# Mutations in an antibody Fv designed against cold shock-like protein CspA

Sequence of the target, CspA: MATGTVKWFNDAKGFGFISPDDGGEDLFAHFSEIQAGGFKSLQEGQKVSYEVKQGPKGKQAANIKDRYRNNFPLCSAC

Sequence of the starting Fv: VH: QVQLQESGPGLVKPSETLSLTCTVSGFSVSSYGLHWVRQAPGKGLEWLGVISTRGFALYNTPFTSRLTISVDTSKNQFSLKLSSVTAADTAVYYCARDEDEVIQHWGQGTLVTVSS VL: EIVLTQSPDFQSVTPKEKVTITCRASQSVGHQFHWYQQKPDQSPKLLIKHASTLESGIPSRFSGSGSGTDFTLTINSLEAEDAATYYCQQNKGKYDTFGQGTKLEIK

Folding the sequences together gives this model.
């Protein structure tokens, strides 16, 4: 279980990238890995937890879950 | 099997709207991300934008105010509209299918000339 | 915007020689990097995805290497049919970009 911050995500692309809290390379984040009850999307600056997988796309985030959103603004337009 | 084919007017007048249709076969337009890419004569490839399986579109920044990408699932087609064209918009326009986040299958391309 | 700069712009090569084409990204793209071949009057064709994964149906004389910012396409033992323009492309950024292209001609 690792943690990080969403660098960017775009619904038209269907993917984005997560900056890991412990540093290192950004992780590819596909919308299908987002554990959400509704529409699967992420917001820039969102704090997440995830599992790390290695693949031909480099490091990928799996089983992506929202952490606490304490005092972080949501940006629906970003 | 998998095929994409661009169609539309080959000549468009300045200030008018360039309108192209991509007709696909071997897959449903609702099942894949769909891109438009263009290439001015003798020049390189320029990415215009993408529309997702979930209906969201993203346009490259120079085109944000002029470009619309849309899907017609009943005709298995997707389209490009580029408004207020100039000679700089003269290019071969390609539609393409996104597969596993990679632009993989391309149409044959269609030349659009913007001229009085 | 992530700018991709290819080198060389143009190369005239003899069949059976080894050819290398480089592409440098203005910021790290990781493995979100792909190579395309475009023959005259044809649409682009995917050669290599994710920096080094050869696309199905592409001859094994093509290979890709690199990660981050510096990438290389290699053609071992060039064949006449390889005369084309080659483009690099990245999708690490929000907006896709292509390199300016490298044209290979046969001597």
């Amino acid at each position: 279980m690792a943690t990080g911050t969403v660098k960017w995500f775009n619904d038209a692309k269907g993917f984005g990238f997560i900056s890991p809290d412990d540093g290192g390379e950004d992780l590819f984040a596909h919308f299908s890995e987002i554990q959400a009850g509704g529409f699967k999307s992420l917001q820039e600056g969102q704090k997440v937890s995830y599992e790390v997988k290695q693949g031909p796309k480099g490091k990928q985030a799996a089983n992506i879950k929202d952490r606490y959103r304490n005092n972080f603004p949501l940006c629906s337009a970003c | 099997q998998v095929q994409l084919q661009e169609s539309g007017p080959g000549l468009v007048k300045p200030s008018e709207t360039l309108s192209l249709t991509c007709t696909v076969s071997g897959f449903s337009v609702s099942s894949y991300g769909l891109h438009w890419v263009r290439q001015a004569p003798g020049k390189g490839l320029e990415w215009l934008g993408v529309i997702s399986t979930r209906g969201f579109a993203l346009y490259n920044t120079p085109f944000t105010s002029r470009l619309t990408i849309s899907v017609d699932t009943s005709k298995n087609q997707f389209s490009l509209k580029l408004s207020s064209v100039t000679a700089a918009d003269t290019a071969v326009y390609y539609c393409a299918r996104d597969e596993d986040e990679v632009i993989q299958h391309w149409g044959q391309g269609t030349l659009v000339t913007v001229s009085s | 915007e992530i700018v991709l700069t290819q080198s060389p712009d143009f190369q005239s090569v003899t069949p059976k020689e080894k050819v290398t084409i480089t592409c440098r990204a203005s910021q790290s793209v990781g493995h979100q990097f792909h190579w395309y071949q475009q023959k005259p009057d044809q649409s682009p064709k995917l050669l290599i995805k994710h920096a080094s994964t050869l696309e199905s149906g592409i001859p094994s004389r093509f290979s890709g290497s690199g990660s981050g910012t510096d990438f290389t396409l290699t053609i071992n033992s060039l064949e006449a049919e390889d005369a084309a323009t080659y483009y690099c492309q990245q999708n690490k950024g929000k907006y896709d970009t292509f390199g300016q292209g490298t044209k290979l001609e046969i001597k």

The site on CspA centred on a group of aromatic strand residues, Trp8, Phe15, Phe17, Phe28 and His30. Around them lay the Asp11–Ala12–Lys13 loop, a patch formed by Phe31 and Phe39, and the Pro56–Lys57–Gly58 loop. In the starting Fv, CDR-H3, CDR-L1 and CDR-L3 covered the aromatic strands, while CDR-H2 met the first loop and the phenylalanine patch. Both chains reached Lys57.

Binder residues are labelled VH or VL, and residues without a chain label belong to CspA. Numbering runs sequentially along each chain and follows no antibody scheme. However plausible they appear, the structures and binding effects described here were computed, and none was measured. Each design was compared with the best one up to that point, called the baseline.

1. Relative to the starting baseline, VH Arg54→Tyr was predicted to bind far worse. This CDR-H2 arginine had formed a salt bridge with Asp11, lain against Phe31 and Phe39, and hydrogen-bonded to the backbone of Lys40. With tyrosine, the Fv could not be placed reliably on the target. An aromatic ring might suit the two phenylalanines, but it probably could not replace the charge and hydrogen bonding of the guanidinium group.

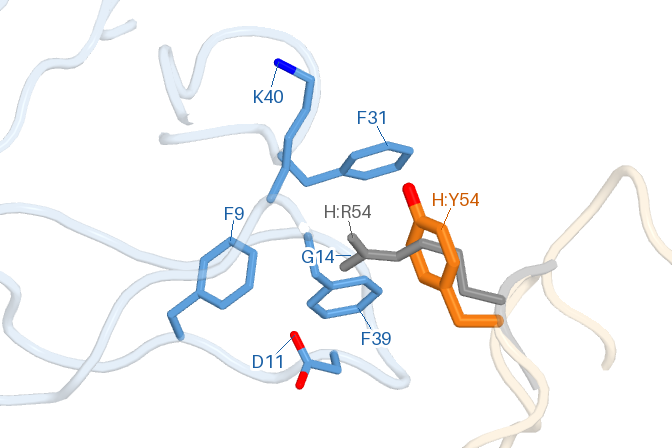
VH Arg54→Tyr overlaid on the baseline pose near Asp11, Phe31, Phe39 and Lys40, with the old side chain gray, the new one orange and target residues blue. These views use one predicted model apiece and draw its polar contacts as dashes; the discussion ignores those that don't recur across predictions.

2. VH Arg54→Ile greatly weakened predicted binding to the target. Again no dependable model of the complex emerged. Isoleucine is short, branched and nonpolar, and the result suggested that hydrophobicity alone was not enough at a position that had also engaged Asp11 and the Lys40 backbone.

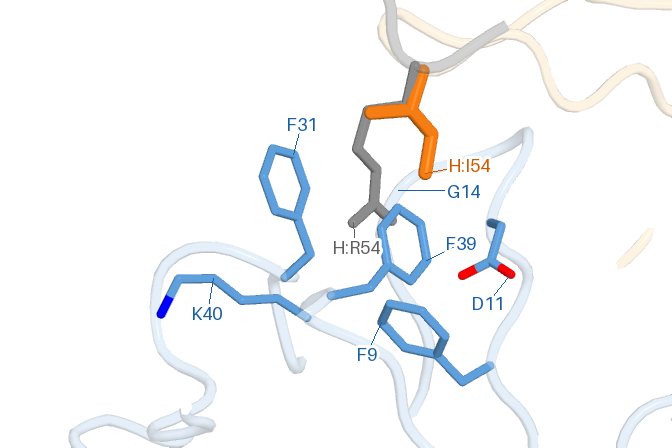
VH Arg54→Ile overlaid on the baseline pose near Asp11, Phe31, Phe39 and Lys40.

3. Once VL His50→Asn was made, the binder was expected to grip the target far more tightly than the baseline did. In CDR-L2, histidine had rested against Pro56 and Lys57, whereas asparagine touched only Pro56. Lys57 gained a backbone hydrogen bond with VH Asp100 and packing against VH Glu101, and VH Leu58 picked up a contact with Asn10. The smaller side chain may have let Lys57 settle against the acidic CDR-H3. This design became the baseline.

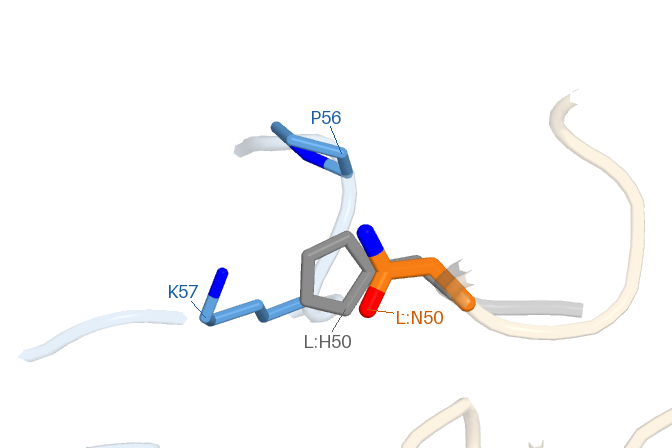
VL His50→Asn beside Pro56 and Lys57.

4. The VH Phe56→Glu variant showed much poorer modelled binding. The CDR-H2 phenylalanine had covered Asp11, Ala12 and Phe39, and the variant's placement was too uncertain for new contacts to be assigned. A likely difficulty was the negative charge introduced near Asp11, where it could repel the target or compete for VH Arg54.

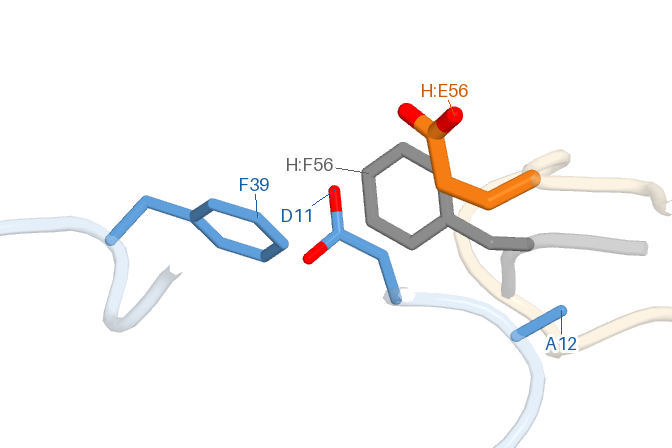
VH Phe56→Glu with Asp11, Ala12 and Phe39.

5. Against the baseline, VH Leu58→Ile was computed to be far worse. Leucine in CDR-H2 had contacted Asn10 and Lys13, but isoleucine met Ala12 instead. VH Val50 lost its contact with Ala12, VH Ser52 its hydrogen bond to the Asp11 backbone, and VL Lys92 its backbone hydrogen bond with Trp8. Because the two side chains are isomers, shape was the probable cause: branching closer to the main chain may have shifted the fit of the whole target loop.

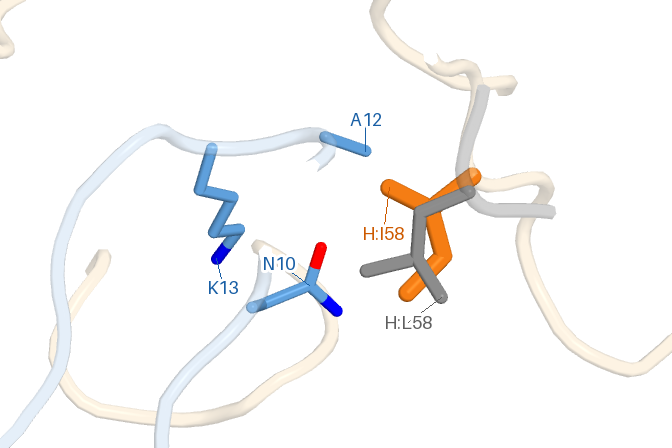
VH Leu58→Ile with Asn10, Ala12 and Lys13.

6. VL Lys94→Phe sharply reduced the binder's predicted affinity. In the baseline, this CDR-L3 lysine lay along Trp8 and Asn10 and made a backbone hydrogen bond with Lys13. The variant gave no trustworthy bound structure. A rigid ring may have been unable to occupy the space taken by the slender, flexible lysine without displacing the backbone.

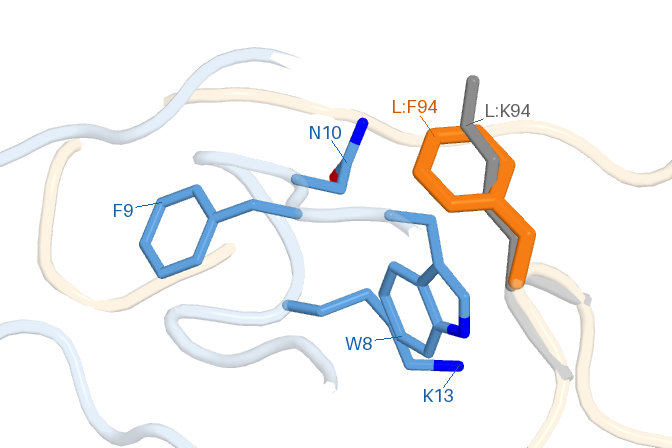
VL Lys94→Phe overlaid on the baseline pose near Trp8, Phe9, Asn10 and Lys13.

7. With VH Glu101→Arg in place, the binder was predicted to hold the target far more loosely than the baseline did. The CDR-H3 glutamate had packed against Phe15, Phe28 and Lys57, hydrogen-bonded to His30 and formed a salt bridge with Lys57. No reliable binding arrangement was found for arginine. Reversing the charge presumably turned attraction to Lys57 into repulsion, while adding bulk in a closely packed region.

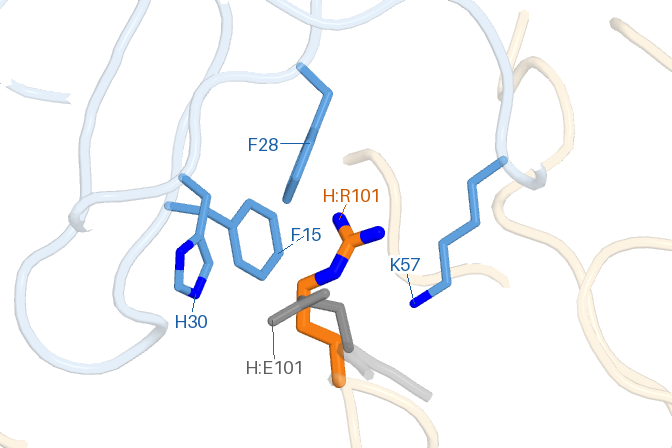
VH Glu101→Arg among Phe15, Phe28, His30 and Lys57.

8. The VH Arg54→Tyr variant, this time built on the baseline carrying VL Asn50, showed much poorer predicted binding. Arginine had still engaged Asp11, Phe31, Phe39 and Lys40, and tyrosine again left the complex poorly defined. The improvement near Lys57 apparently could not compensate for a loss in this part of the site.

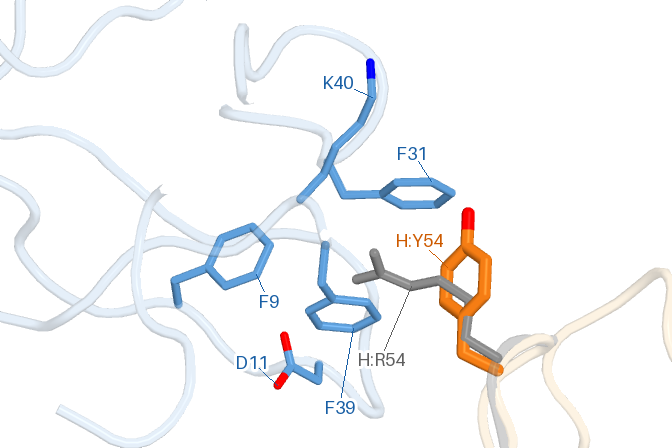
VH Arg54→Tyr overlaid on the baseline pose beside Phe9, Asp11, Phe31, Phe39 and Lys40.

9. Compared with the baseline, VL Gly93→Glu was predicted to be far worse. Both residues only grazed Trp8 and Lys13 from CDR-L3. The variant even gained packing between VH Glu101 and His30, and a hydrogen bond between VL Asn50 and Lys57, so the contacts did not explain the result. Glycine may have allowed a loop conformation that was costly for glutamate.

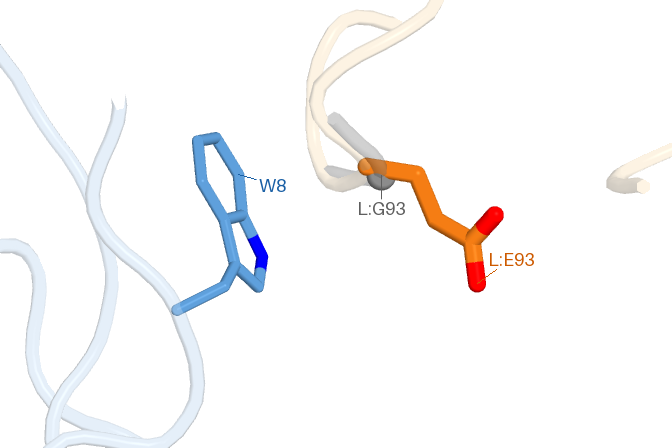
VL Gly93→Glu near Trp8.

10. VL Tyr95→Glu left predicted binding about as it was. Tyrosine and glutamate each made only marginal contact with Lys13, which suggested that this CDR-L3 side chain contributed little to the interface. Merely placing an acid in the vicinity of a lysine brought no evident benefit, and the mutation was not carried forward.

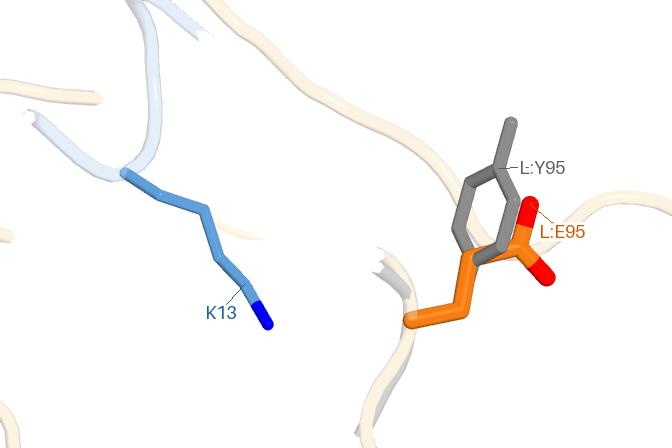
VL Tyr95→Glu near Lys13.

11. After VL Asn91→Asp, the binder was expected to grip the target more loosely than the baseline did. Either residue at this CDR-L3 position just brushed Phe15 and Phe17. The differences lay elsewhere: VH Glu101 lost its salt bridge and packing with Lys57, which now contacted the VL Gln32 residue more closely. The added negative charge may have disturbed that ion pair, despite the similar shapes of asparagine and aspartate.

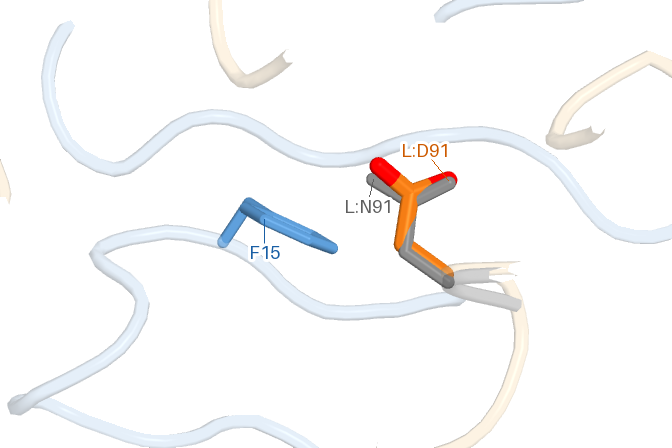
VL Asn91→Asp near Phe15.

12. The VH Arg54→Asp variant showed far poorer computed binding. It could not be positioned on CspA with any certainty. Aspartate probably set a like charge near Asp11 and lacked the reach to cover Phe31 and Phe39. Aromatic, aliphatic and acidic replacements had now all fallen well short, consistent with a need for arginine's combination of length, charge and hydrogen-bond donors.

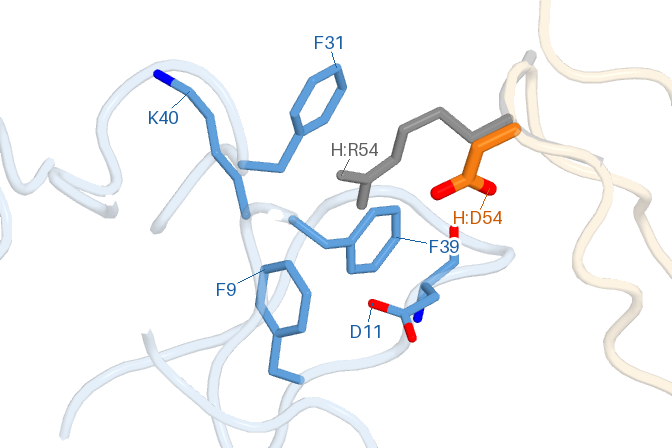
VH Arg54→Asp overlaid on the baseline pose near Asp11, Phe31, Phe39 and Lys40.

13. Set against the baseline, VH Phe56→Ser was predicted to bind better. Serine kept the contacts with Asp11 and Ala12 but gave up Phe39, and VH Ser52 lost its hydrogen bond to the Asp11 backbone. These losses did not account for the gain, although removing the ring may have relieved crowding. Since the ring proved dispensable, the result in design 4 more likely reflected the arrival of glutamate than the loss of phenylalanine. VH Ser56 joined VL Asn50 in the baseline.

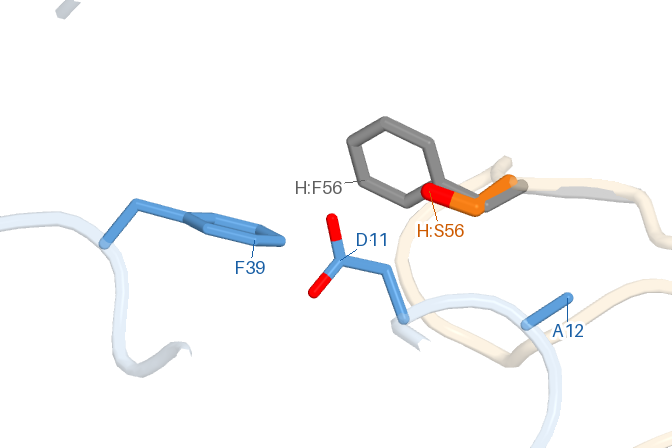
VH Phe56→Ser with Asp11, Ala12 and Phe39.

14. VL Gln32→Lys severely weakened modelled binding to the target. The CDR-L1 glutamine had rested on Phe17 and hydrogen-bonded to the Lys57 backbone, whereas the variant yielded no credible pose. A neutral amide probably suited this spot better than a positive charge placed close to the target's own lysine.

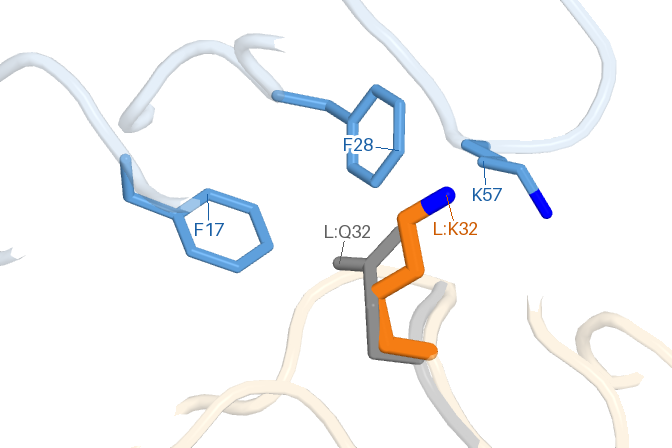
VL Gln32→Lys overlaid on the baseline pose near Phe17, Phe28 and Lys57.

15. Once VH Ser52→Asn was introduced, the binder was predicted to hold the target much more loosely than the baseline did. Asparagine retained serine's contact with Ala12 and added a hydrogen bond to the Asp11 backbone. However, its CDR-H2 neighbour VH Arg54 lost the Asp11 salt bridge, the Phe31 contact and the hydrogen bond to the Lys40 backbone. The larger side chain appeared to gain its bond at the cost of dislodging a more valuable residue.

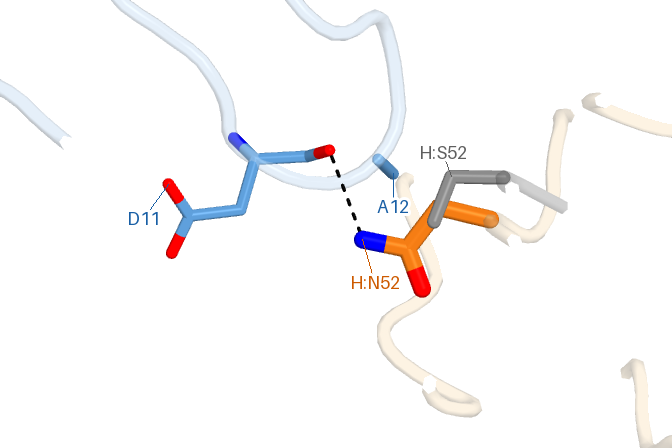
VH Ser52→Asn beside Asp11 and Ala12.

16. The VH Gly33→Val variant showed better predicted binding. Glycine in CDR-H1 had made no consistent contact with the target, but valine packed against Lys13, as VH Val50 and the framework residue VH Trp47 now did too. VH Ser52 gained a hydrogen bond to the Ala12 backbone, while VH Val50 left Ala12 and VH Ser56 left both Asp11 and Ala12. Enclosing the aliphatic stem of Lys13 in nonpolar side chains probably outweighed those losses. The mutation was added to the baseline.

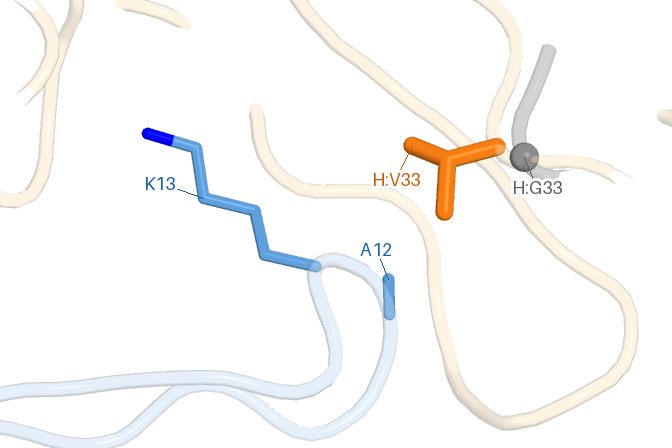
VH Gly33→Val with Ala12 and Lys13.

17. Relative to that baseline, VH Gly55→Tyr was computed to be far worse. The CDR-H2 glycine had only skimmed Asp11 and Ala12, and tyrosine found no lasting partner. VH Val33 lost its contact with Lys13, and VH Ser52 and VH Arg54 lost their hydrogen bonds to the backbones of Ala12 and Asp11, respectively. Glycine may have supported a turn that held these neighbours in position.

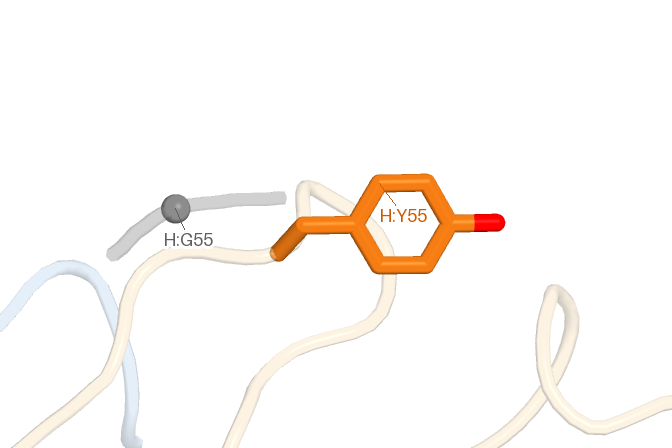
VH Gly55→Tyr, with the baseline binder overlaid on the variant's pose and no target residue near enough to be drawn.

The best design of the series was design 16, which combined VH Gly33→Val/VH Phe56→Ser/VL His50→Asn. It was predicted to bind far better than the starting Fv, and its interface was modelled with confidence.

Its sequence was: VH: QVQLQESGPGLVKPSETLSLTCTVSGFSVSSYVLHWVRQAPGKGLEWLGVISTRGSALYNTPFTSRLTISVDTSKNQFSLKLSSVTAADTAVYYCARDEDEVIQHWGQGTLVTVSS VL: EIVLTQSPDFQSVTPKEKVTITCRASQSVGHQFHWYQQKPDQSPKLLIKNASTLESGIPSRFSGSGSGTDFTLTINSLEAEDAATYYCQQNKGKYDTFGQGTKLEIK

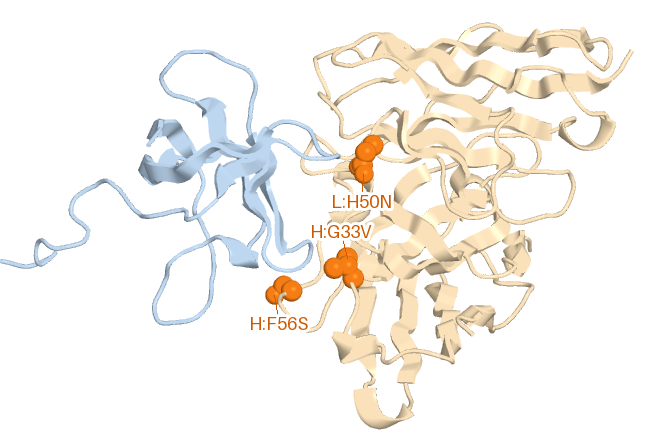
The whole final complex, with CspA pale blue, the Fv pale orange and the side chains that differ from the start as orange spheres.

Taken together, the predictions favored a binder that gripped the target loops on either side of the aromatic strands. At VH position 54 they favored arginine, which in the final model lay against Phe31 and Phe39 and hydrogen-bonded to the backbones of Asp11 and Lys40, although its earlier salt bridge was no longer seen. Lys13 was best served by a nonpolar surround of VH Val33, VH Trp47, VH Val50 and VH Leu58, with VL Asp96 pairing its charge. Lys57 was best met by acidic VH Glu101 and neutral VL Gln32, which also covered Phe15, Phe17 and Phe28 between them, while a compact VL Asn50 sat against Pro56. A flexible VL Lys94 suited Trp8, and a small neutral serine was preferred at VH position 56.

The predictions disfavored replacing VH Arg54, bringing positive charge near Lys57, or adding an acid at VH position 56 or VL position 91. They also argued against a ring at VL position 94, a larger side chain at VH position 52, β-branching at VH position 58, and large substitutes for VH Gly55 and VL Gly93, two loop residues that seemed to matter despite scarcely touching the target.